The target was a YadA-like head domain-containing protein from Nostocales, annotated as a trimeric autotransporter adhesin; the sequence used may represent a single domain.

Target sequence: MIISDLSHLDILSEDDAILGSAGATVSTNATASGDYTQTKAVTKSFALPLGNNGSLAIGIGYAQASAVDSQDASAVTSVSGSANGDINFVIGKNYSTDNGPRARAGGVVLAVGIDIPG

Starting nanobody (VHH): QVQLQESGGGLVQAGGSLRLSCAASGQTDSINIMGWFRQAPGKEREFVALINWIIDKTYYADSVQGRFTISRDNAETTVYLQMNSLKPEDTAVYYCAAVSIDGDDDSTGFDYWGQGTQVTVSS

Modelled complex:
Amino acid sequence: MIISDLSHLDILSEDDAILGSAGATVSTNATASGDYTQTKAVTKSFALPLGNNGSLAIGIGYAQASAVDSQDASAVTSVSGSANGDINFVIGKNYSTDNGPRARAGGVVLAVGIDIPG
Amino acid sequence: QVQLQESGGGLVQAGGSLRLSCAASGQTDSINIMGWFRQAPGKEREFVALINWIIDKTYYADSVQGRFTISRDNAETTVYLQMNSLKPEDTAVYYCAAVSIDGDDDSTGFDYWGQGTQVTVSS
Repeated sequence: MIISDLSHLDILSEDDAILGSAGATVSTNATASGDYTQTKAVTKSFALPLGNNGSLAIGIGYAQASAVDSQDASAVTSVSGSANGDINFVIGKNYSTDNGPRARAGGVVLAVGIDIPG
Repeated sequence: QVQLQESGGGLVQAGGSLRLSCAASGQTDSINIMGWFRQAPGKEREFVALINWIIDKTYYADSVQGRFTISRDNAETTVYLQMNSLKPEDTAVYYCAAVSIDGDDDSTGFDYWGQGTQVTVSS
């Protein structure tokens, strides 16, 4: 890998979904701009049979962005999720800081869908 | 890296009780979901119970609902499976498993597995 420019835009995005009787979908995005950047965006989902036609679907996601720049550091994350079942729960949280030459952001999301046995 | 160590398996008569323990060690900070699976001879590994302490929720396979209870120790990264009213059909190797968002995924979504502990329920 050849690096020839210290200023750049770094974008990382990831989606994951588990579909079936119960479902969960999560998405993450991390964007950083500056002389030095780091991004991470991961998602994971899985489903578990509960028996008697029940199921549990879980999606989780995590995003992180950081940048250092003497003039214009920027870091942003976004997370989202949805769940599909008899019972559904989604929670997401983003945070960010901007301190002159340094910017950081992160986010986490959890999606849970449940099809009740019976 | 995370290591899971089960204990508490053994031989018990039908109607009896056992309590399994799973202690996690290593880099446990990213683990907030743990569970129990079991595998009887000649059968596929099946889900038993899960605890998600991000939202303080537990989930059970229908076959053990009302008989088994998953819990955790707030002071340690240790998860328990209290198994009551045991039946011969509960005979299996019981595995502890954990999810890490950063771990390498297998087909079940669980990244870390214990070595298993045998539970045998005689009639």

The site lay mostly on β-strands bearing hydrophobic side chains, including target F46, L48, L56, I58, I60, F89 and L110, along with K44. Numbering was sequential along each chain and followed no antibody scheme. All structures and binding effects came from calculation, not experiment. At each step, a script mutated the template, meaning the best design so far; all mutations were in the nanobody.

## Step 1: S100D, D102N

S100D and D102N in CDR3 were predicted to improve binding and were carried forward. Position 100 kept its backbone hydrogen bond to target K44, while N102 gave up the aspartate's salt bridge with target K40. Binder I33 gained contact with target I60. The salt bridge thus seemed dispensable, although neither mutation could be credited alone.

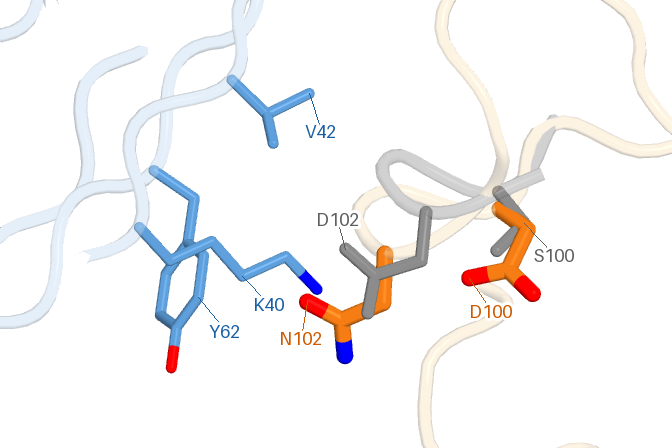
D102N and S100D near target K40, V42 and Y62, with old side chains gray, new ones orange and target residues blue. Only one of the repeated predictions is pictured each time, with dashes for its possible hydrogen bonds; the text goes by what most predictions agree on, which may be fewer bonds.

## Step 2: N52I, T58P, G103D

With N52I and T58P in CDR2 and G103D in CDR3, the design ranked higher and became the template. Binder N52 had only grazed target L110 and V112, whereas I52 packed against L110, plausibly because an aliphatic side chain suited this nonpolar surface. Position 58 remained out of steady contact, and 103 still brushed target K44. Binder I33 shifted from target I60 to F46 and I58, binder L50 gained target L56, and binder I54 lost target L110.

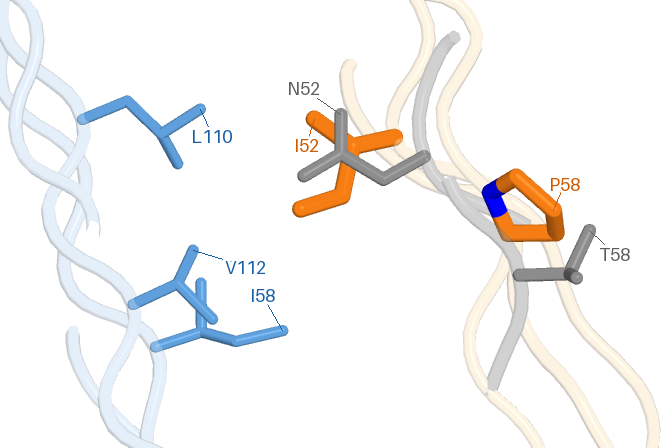
N52I and T58P with target I58, L110 and V112.

## Step 3: Y59R, G109L, F110L, D111R

Y59R in CDR2 with G109L, F110L and D111R in CDR3 was strongly disfavored by the calculation, and no reliable pose emerged. In the template, Y59 had covered target L56, V112 and I114, F110 had rested on target F46, and D111 had formed a salt bridge with target K44. Losing aromatic packing or placing arginine beside that lysine could each have contributed.

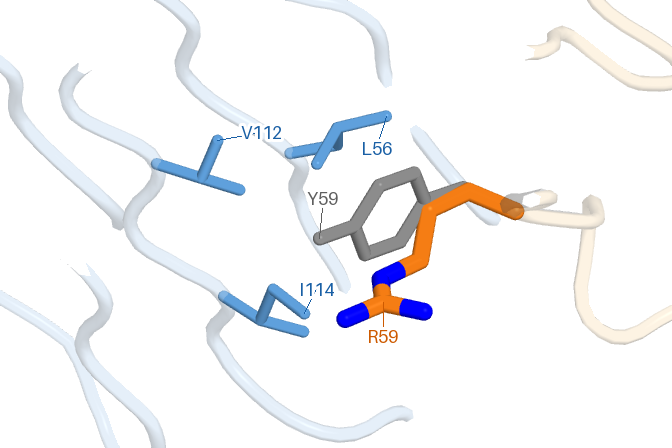
Y59R laid onto the template's pose, with target L56, V112 and I114.

## Step 4: I54K, N102V

I54K and N102V left the ranking essentially unchanged, and the template was kept. K54 lost the isoleucine's marginal contact with target V108, and binder I55 lost target L110. V102 could not make the hydrogen bond to target K40 that N102 had formed in this template, suggesting that this bond mattered little.

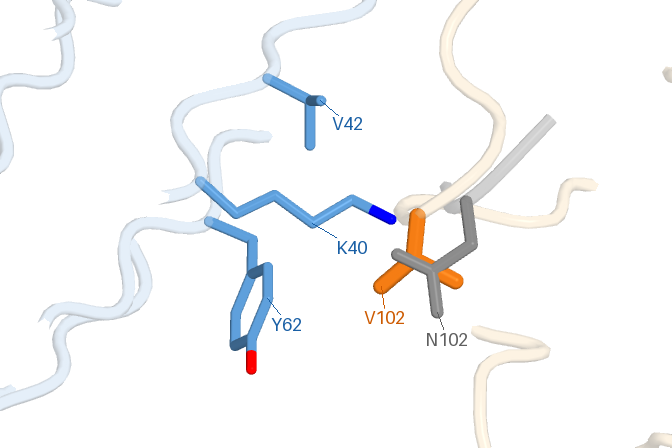
N102V with target K40, V42 and Y62.

## Step 5: L50Y, D103E

The variant carrying L50Y and D103E was expected to be a much weaker binder. Binder L50, in CDR2, had lain against target L56 and I58; tyrosine contacted L48 and L56 instead. Framework F37 and F47 both lost target L48, and binder I33 lost target I58, despite new contacts elsewhere. The larger ring probably disturbed the surrounding packing, since E103 gave up only a faint contact with target K44.

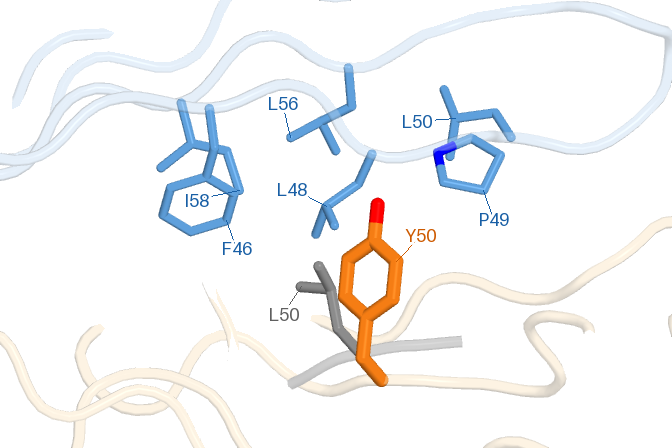
L50Y with target F46, L48, P49, L50, L56 and I58.

## Step 6: L50E, I55L, N102D, F110L

Together, L50E, I55L, N102D and F110L ranked far lower, with no dependable model of the complex. Glutamate would have put a charge against target L56 and I58, a likely penalty. The binder residues that had contacted target F89 and L110 (I55), K40 (N102) and F46 (F110) changed too, so the cause was not isolated.

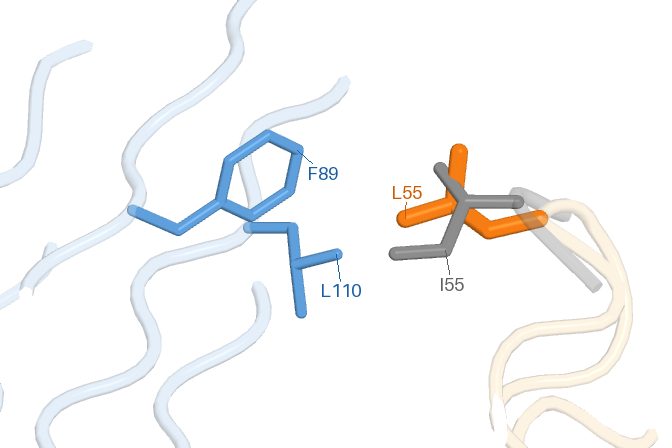
I55L laid onto the template's pose, with target F89 and L110.

## Step 7: N32S, I101L

N32S in CDR1 and I101L in CDR3 were about neutral by the score and were not retained. Serine reached target I60 less well than asparagine had. L101 kept target I60 and Y62 and exchanged V42 for K44, suggesting that either aliphatic isomer could cover this patch.

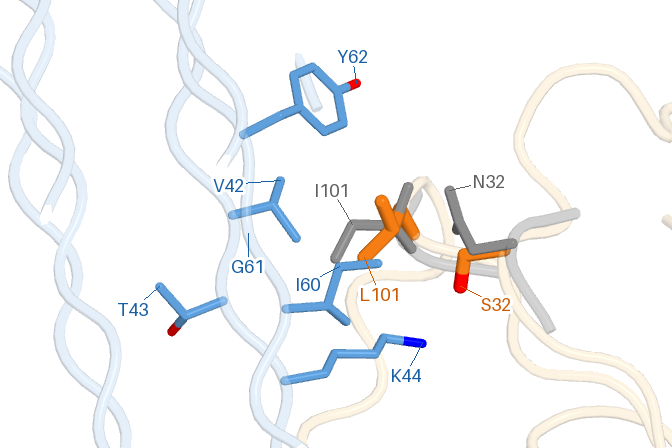
I101L and N32S with target V42, K44, I60 and Y62.

## Step 8: L50E, G109I

L50E with G109I was predicted to impair binding severely, and the pose became uncertain. Charge again replaced the leucine facing target L56 and I58. G109 had lain lightly against target K44 and F46, where a branched side chain may have lacked room or strained the loop.

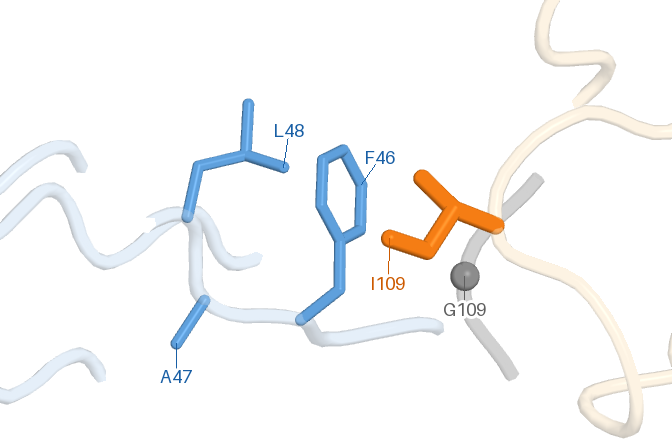
G109I with target F46, A47 and L48.

## Step 9: I55V, D100Y, G109T

The combination of I55V, D100Y and G109T was far inferior by the score. V55 still packed against target F89 and L110, Y100 kept the backbone bond to target K44, and T109 lost only the glycine's slight contacts. These changes did not explain so large a drop; an effect on CDR3 conformation was possible.

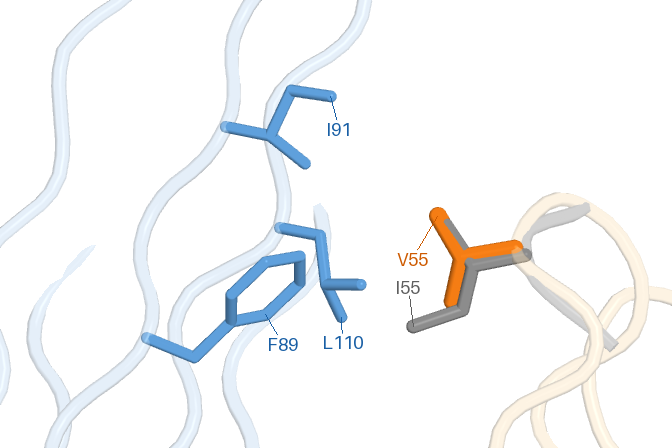
I55V with target F89, I91 and L110.

## Step 10: N32G, Y59W, T108Y, G109D

N32G, Y59W, T108Y and G109D ranked far lower and could not be placed reliably on the target. T108 had made no stable contact, but N32 had packed on target I60. Tryptophan may have been too bulky for the tyrosine's place on target L56, V112 and I114, although the loss of G109 offered another explanation.

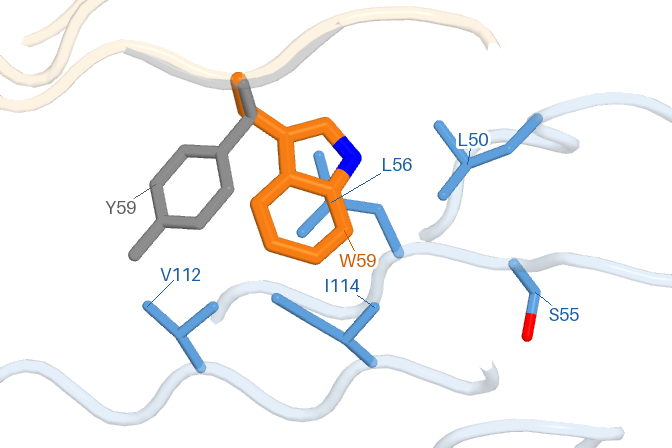
Y59W laid onto the template's pose, with target L50, L56, V112 and I114.

## Step 11: N32H, I101L, D103T, T108E

No appreciable change in binding was predicted for N32H, I101L, D103T and T108E, so the template stood. H32 preserved contact with target I60, L101 packed on target K44 and I60 without V42 or Y62, and binder I54 regained target L110. Positions 103 and 108 stayed peripheral, which probably explained their tolerance.

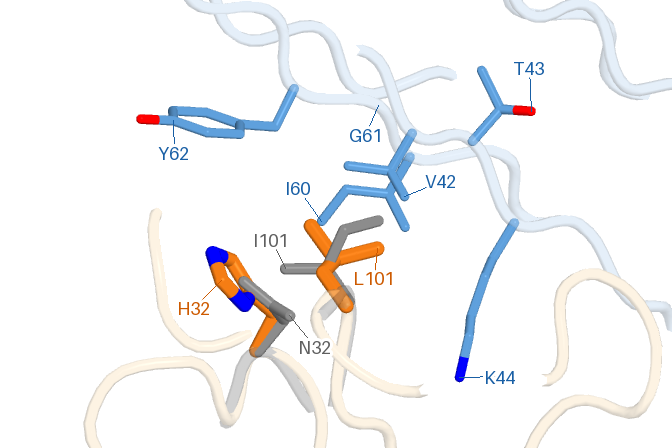
I101L and N32H with target V42, K44, I60 and Y62.

## Step 12: I55F, G109E

The calculation disfavored I55F with G109E. The phenylalanine kept target L110 but left F89, reaching I91, K93 and V108, while E109 made no lasting contact. Although binder I54 gained target V108, binder I33 lost target I58 and binder L50 lost target L56. Wider contact at position 55 thus coincided with poorer central packing, which either mutation could have caused.

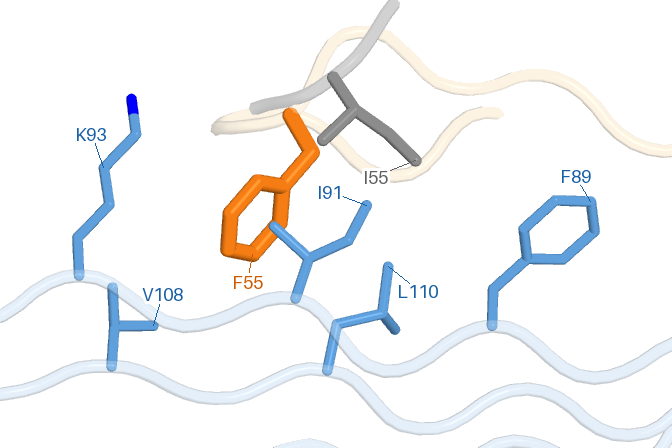
I55F with target F89, I91, K93, V108 and L110.

## Step 13: D103N, S107G

D103N and S107G in CDR3 ranked level with the template and were not adopted. N103 skimmed target K44 as the aspartate had, and G107 came only lightly against target D16, K44 and S45. Negative charge at 103 appeared unnecessary.

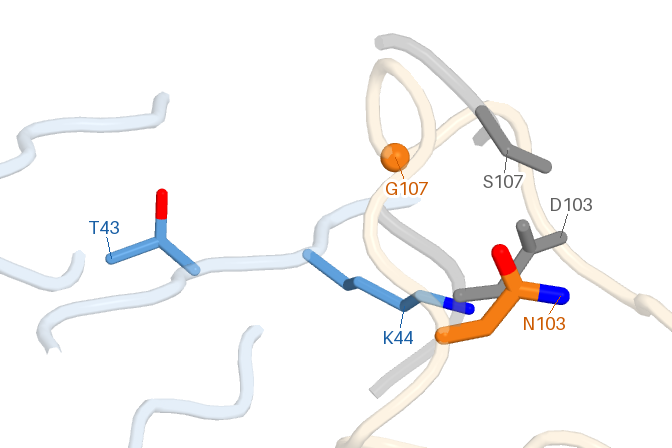
S107G and D103N with target T43 and K44.

## Step 14: N32S, W53F, I54L, I101L

The variant with N32S, W53F, I54L and I101L was superior by the score and became the template. S32 and L101 behaved as in step 7, where they were neutral, pointing to the two CDR2 mutations as the difference. Neither residue at 53 contacted the target steadily, but L54 packed on target L110 where isoleucine had only grazed V108. This packing was a plausible source of the gain, although an indirect effect of W53F remained possible.

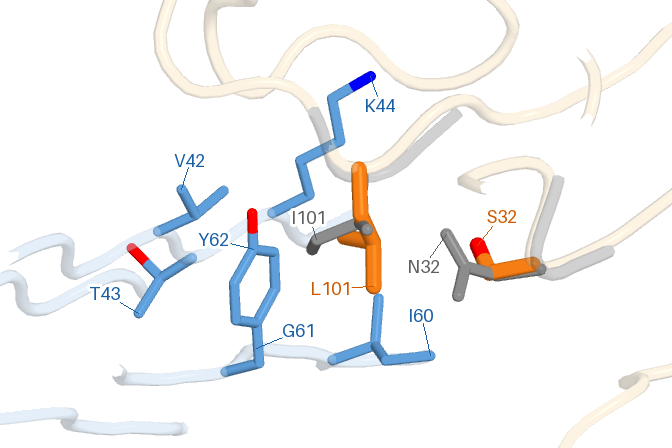
I101L and N32S with target V42, K44, I60 and Y62.

## Step 15: S30G, I55T, D105E

S30G, I55T and D105E were neither favored nor disfavored, and the template was unchanged. Position 30 stayed off the interface, and E105 just reached target K44. T55 retained target F89 but lost L110, which binder I52 and L54 may have covered sufficiently.

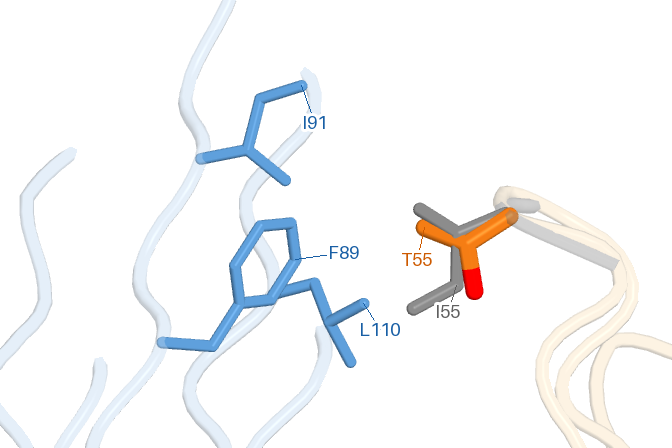
I55T with target F89, I91 and L110.

## Step 16: I52Y, L54R, S107W, G109V

With I52Y, L54R, S107W and G109V, much weaker binding was predicted, and no credible pose was found. I52 had fitted against target I58 and L110, and L54 against L110, so added bulk and charge may have disrupted this patch. However, lysine at 54 had been tolerated in step 4, and the small CDR3 residues near target F46 had also been enlarged, leaving the cause unresolved.

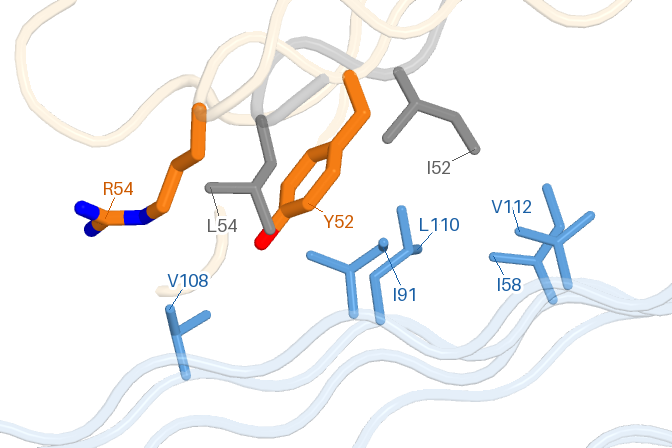
I52Y and L54R with target I58, V108, L110 and V112.

## Final design and preferences of the target

The best design came from step 14 and carried N32S, N52I, W53F, I54L, T58P, S100D, I101L, D102N and G103D. It ranked far higher than the start, with a confidently predicted interface.

Final sequence: QVQLQESGGGLVQAGGSLRLSCAASGQTDSISIMGWFRQAPGKEREFVALIIFLIDKPYYADSVQGRFTISRDNAETTVYLQMNSLKPEDTAVYYCAAVDLNDDDDSTGFDYWGQGTQVTVSS

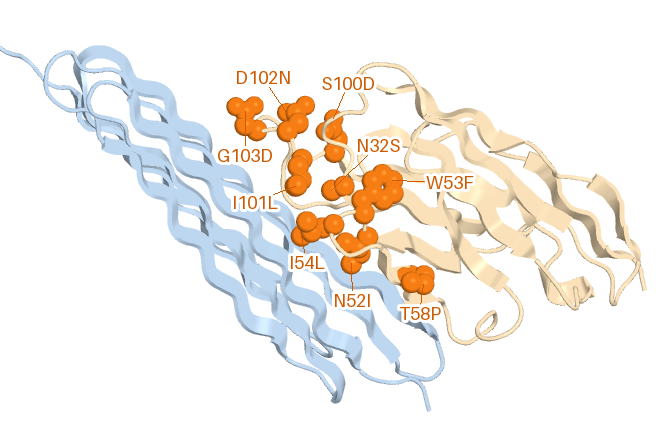
The final complex, with the target pale blue, the binder pale orange and side chains differing from the start as orange spheres.

The predictions favored broad hydrophobic coverage of the target's strands. Medium aliphatic side chains at binder positions 50, 52 and 54 suited target L56, I58 and L110, with I55 extending to F89 and isoleucine or leucine at 101 covering I60 and Y62. Aromatic binder residues completed the surface: F37 and F47 on target L48, Y59 on L56, V112 and I114, and F110, alongside I33 and V99, on F46. The retained polar contacts ran from binder D62 to target L50 and N52, and from the backbone at 100 and the D111 carboxylate to target K44.

The predictions tolerated variation at binder positions 32, 102, 103 and 108, and threonine at 55. They argued against charge or a large ring at 50, and for keeping G109, Y59 and F110. Every variant altering one of these residues ranked lower, although always alongside other mutations.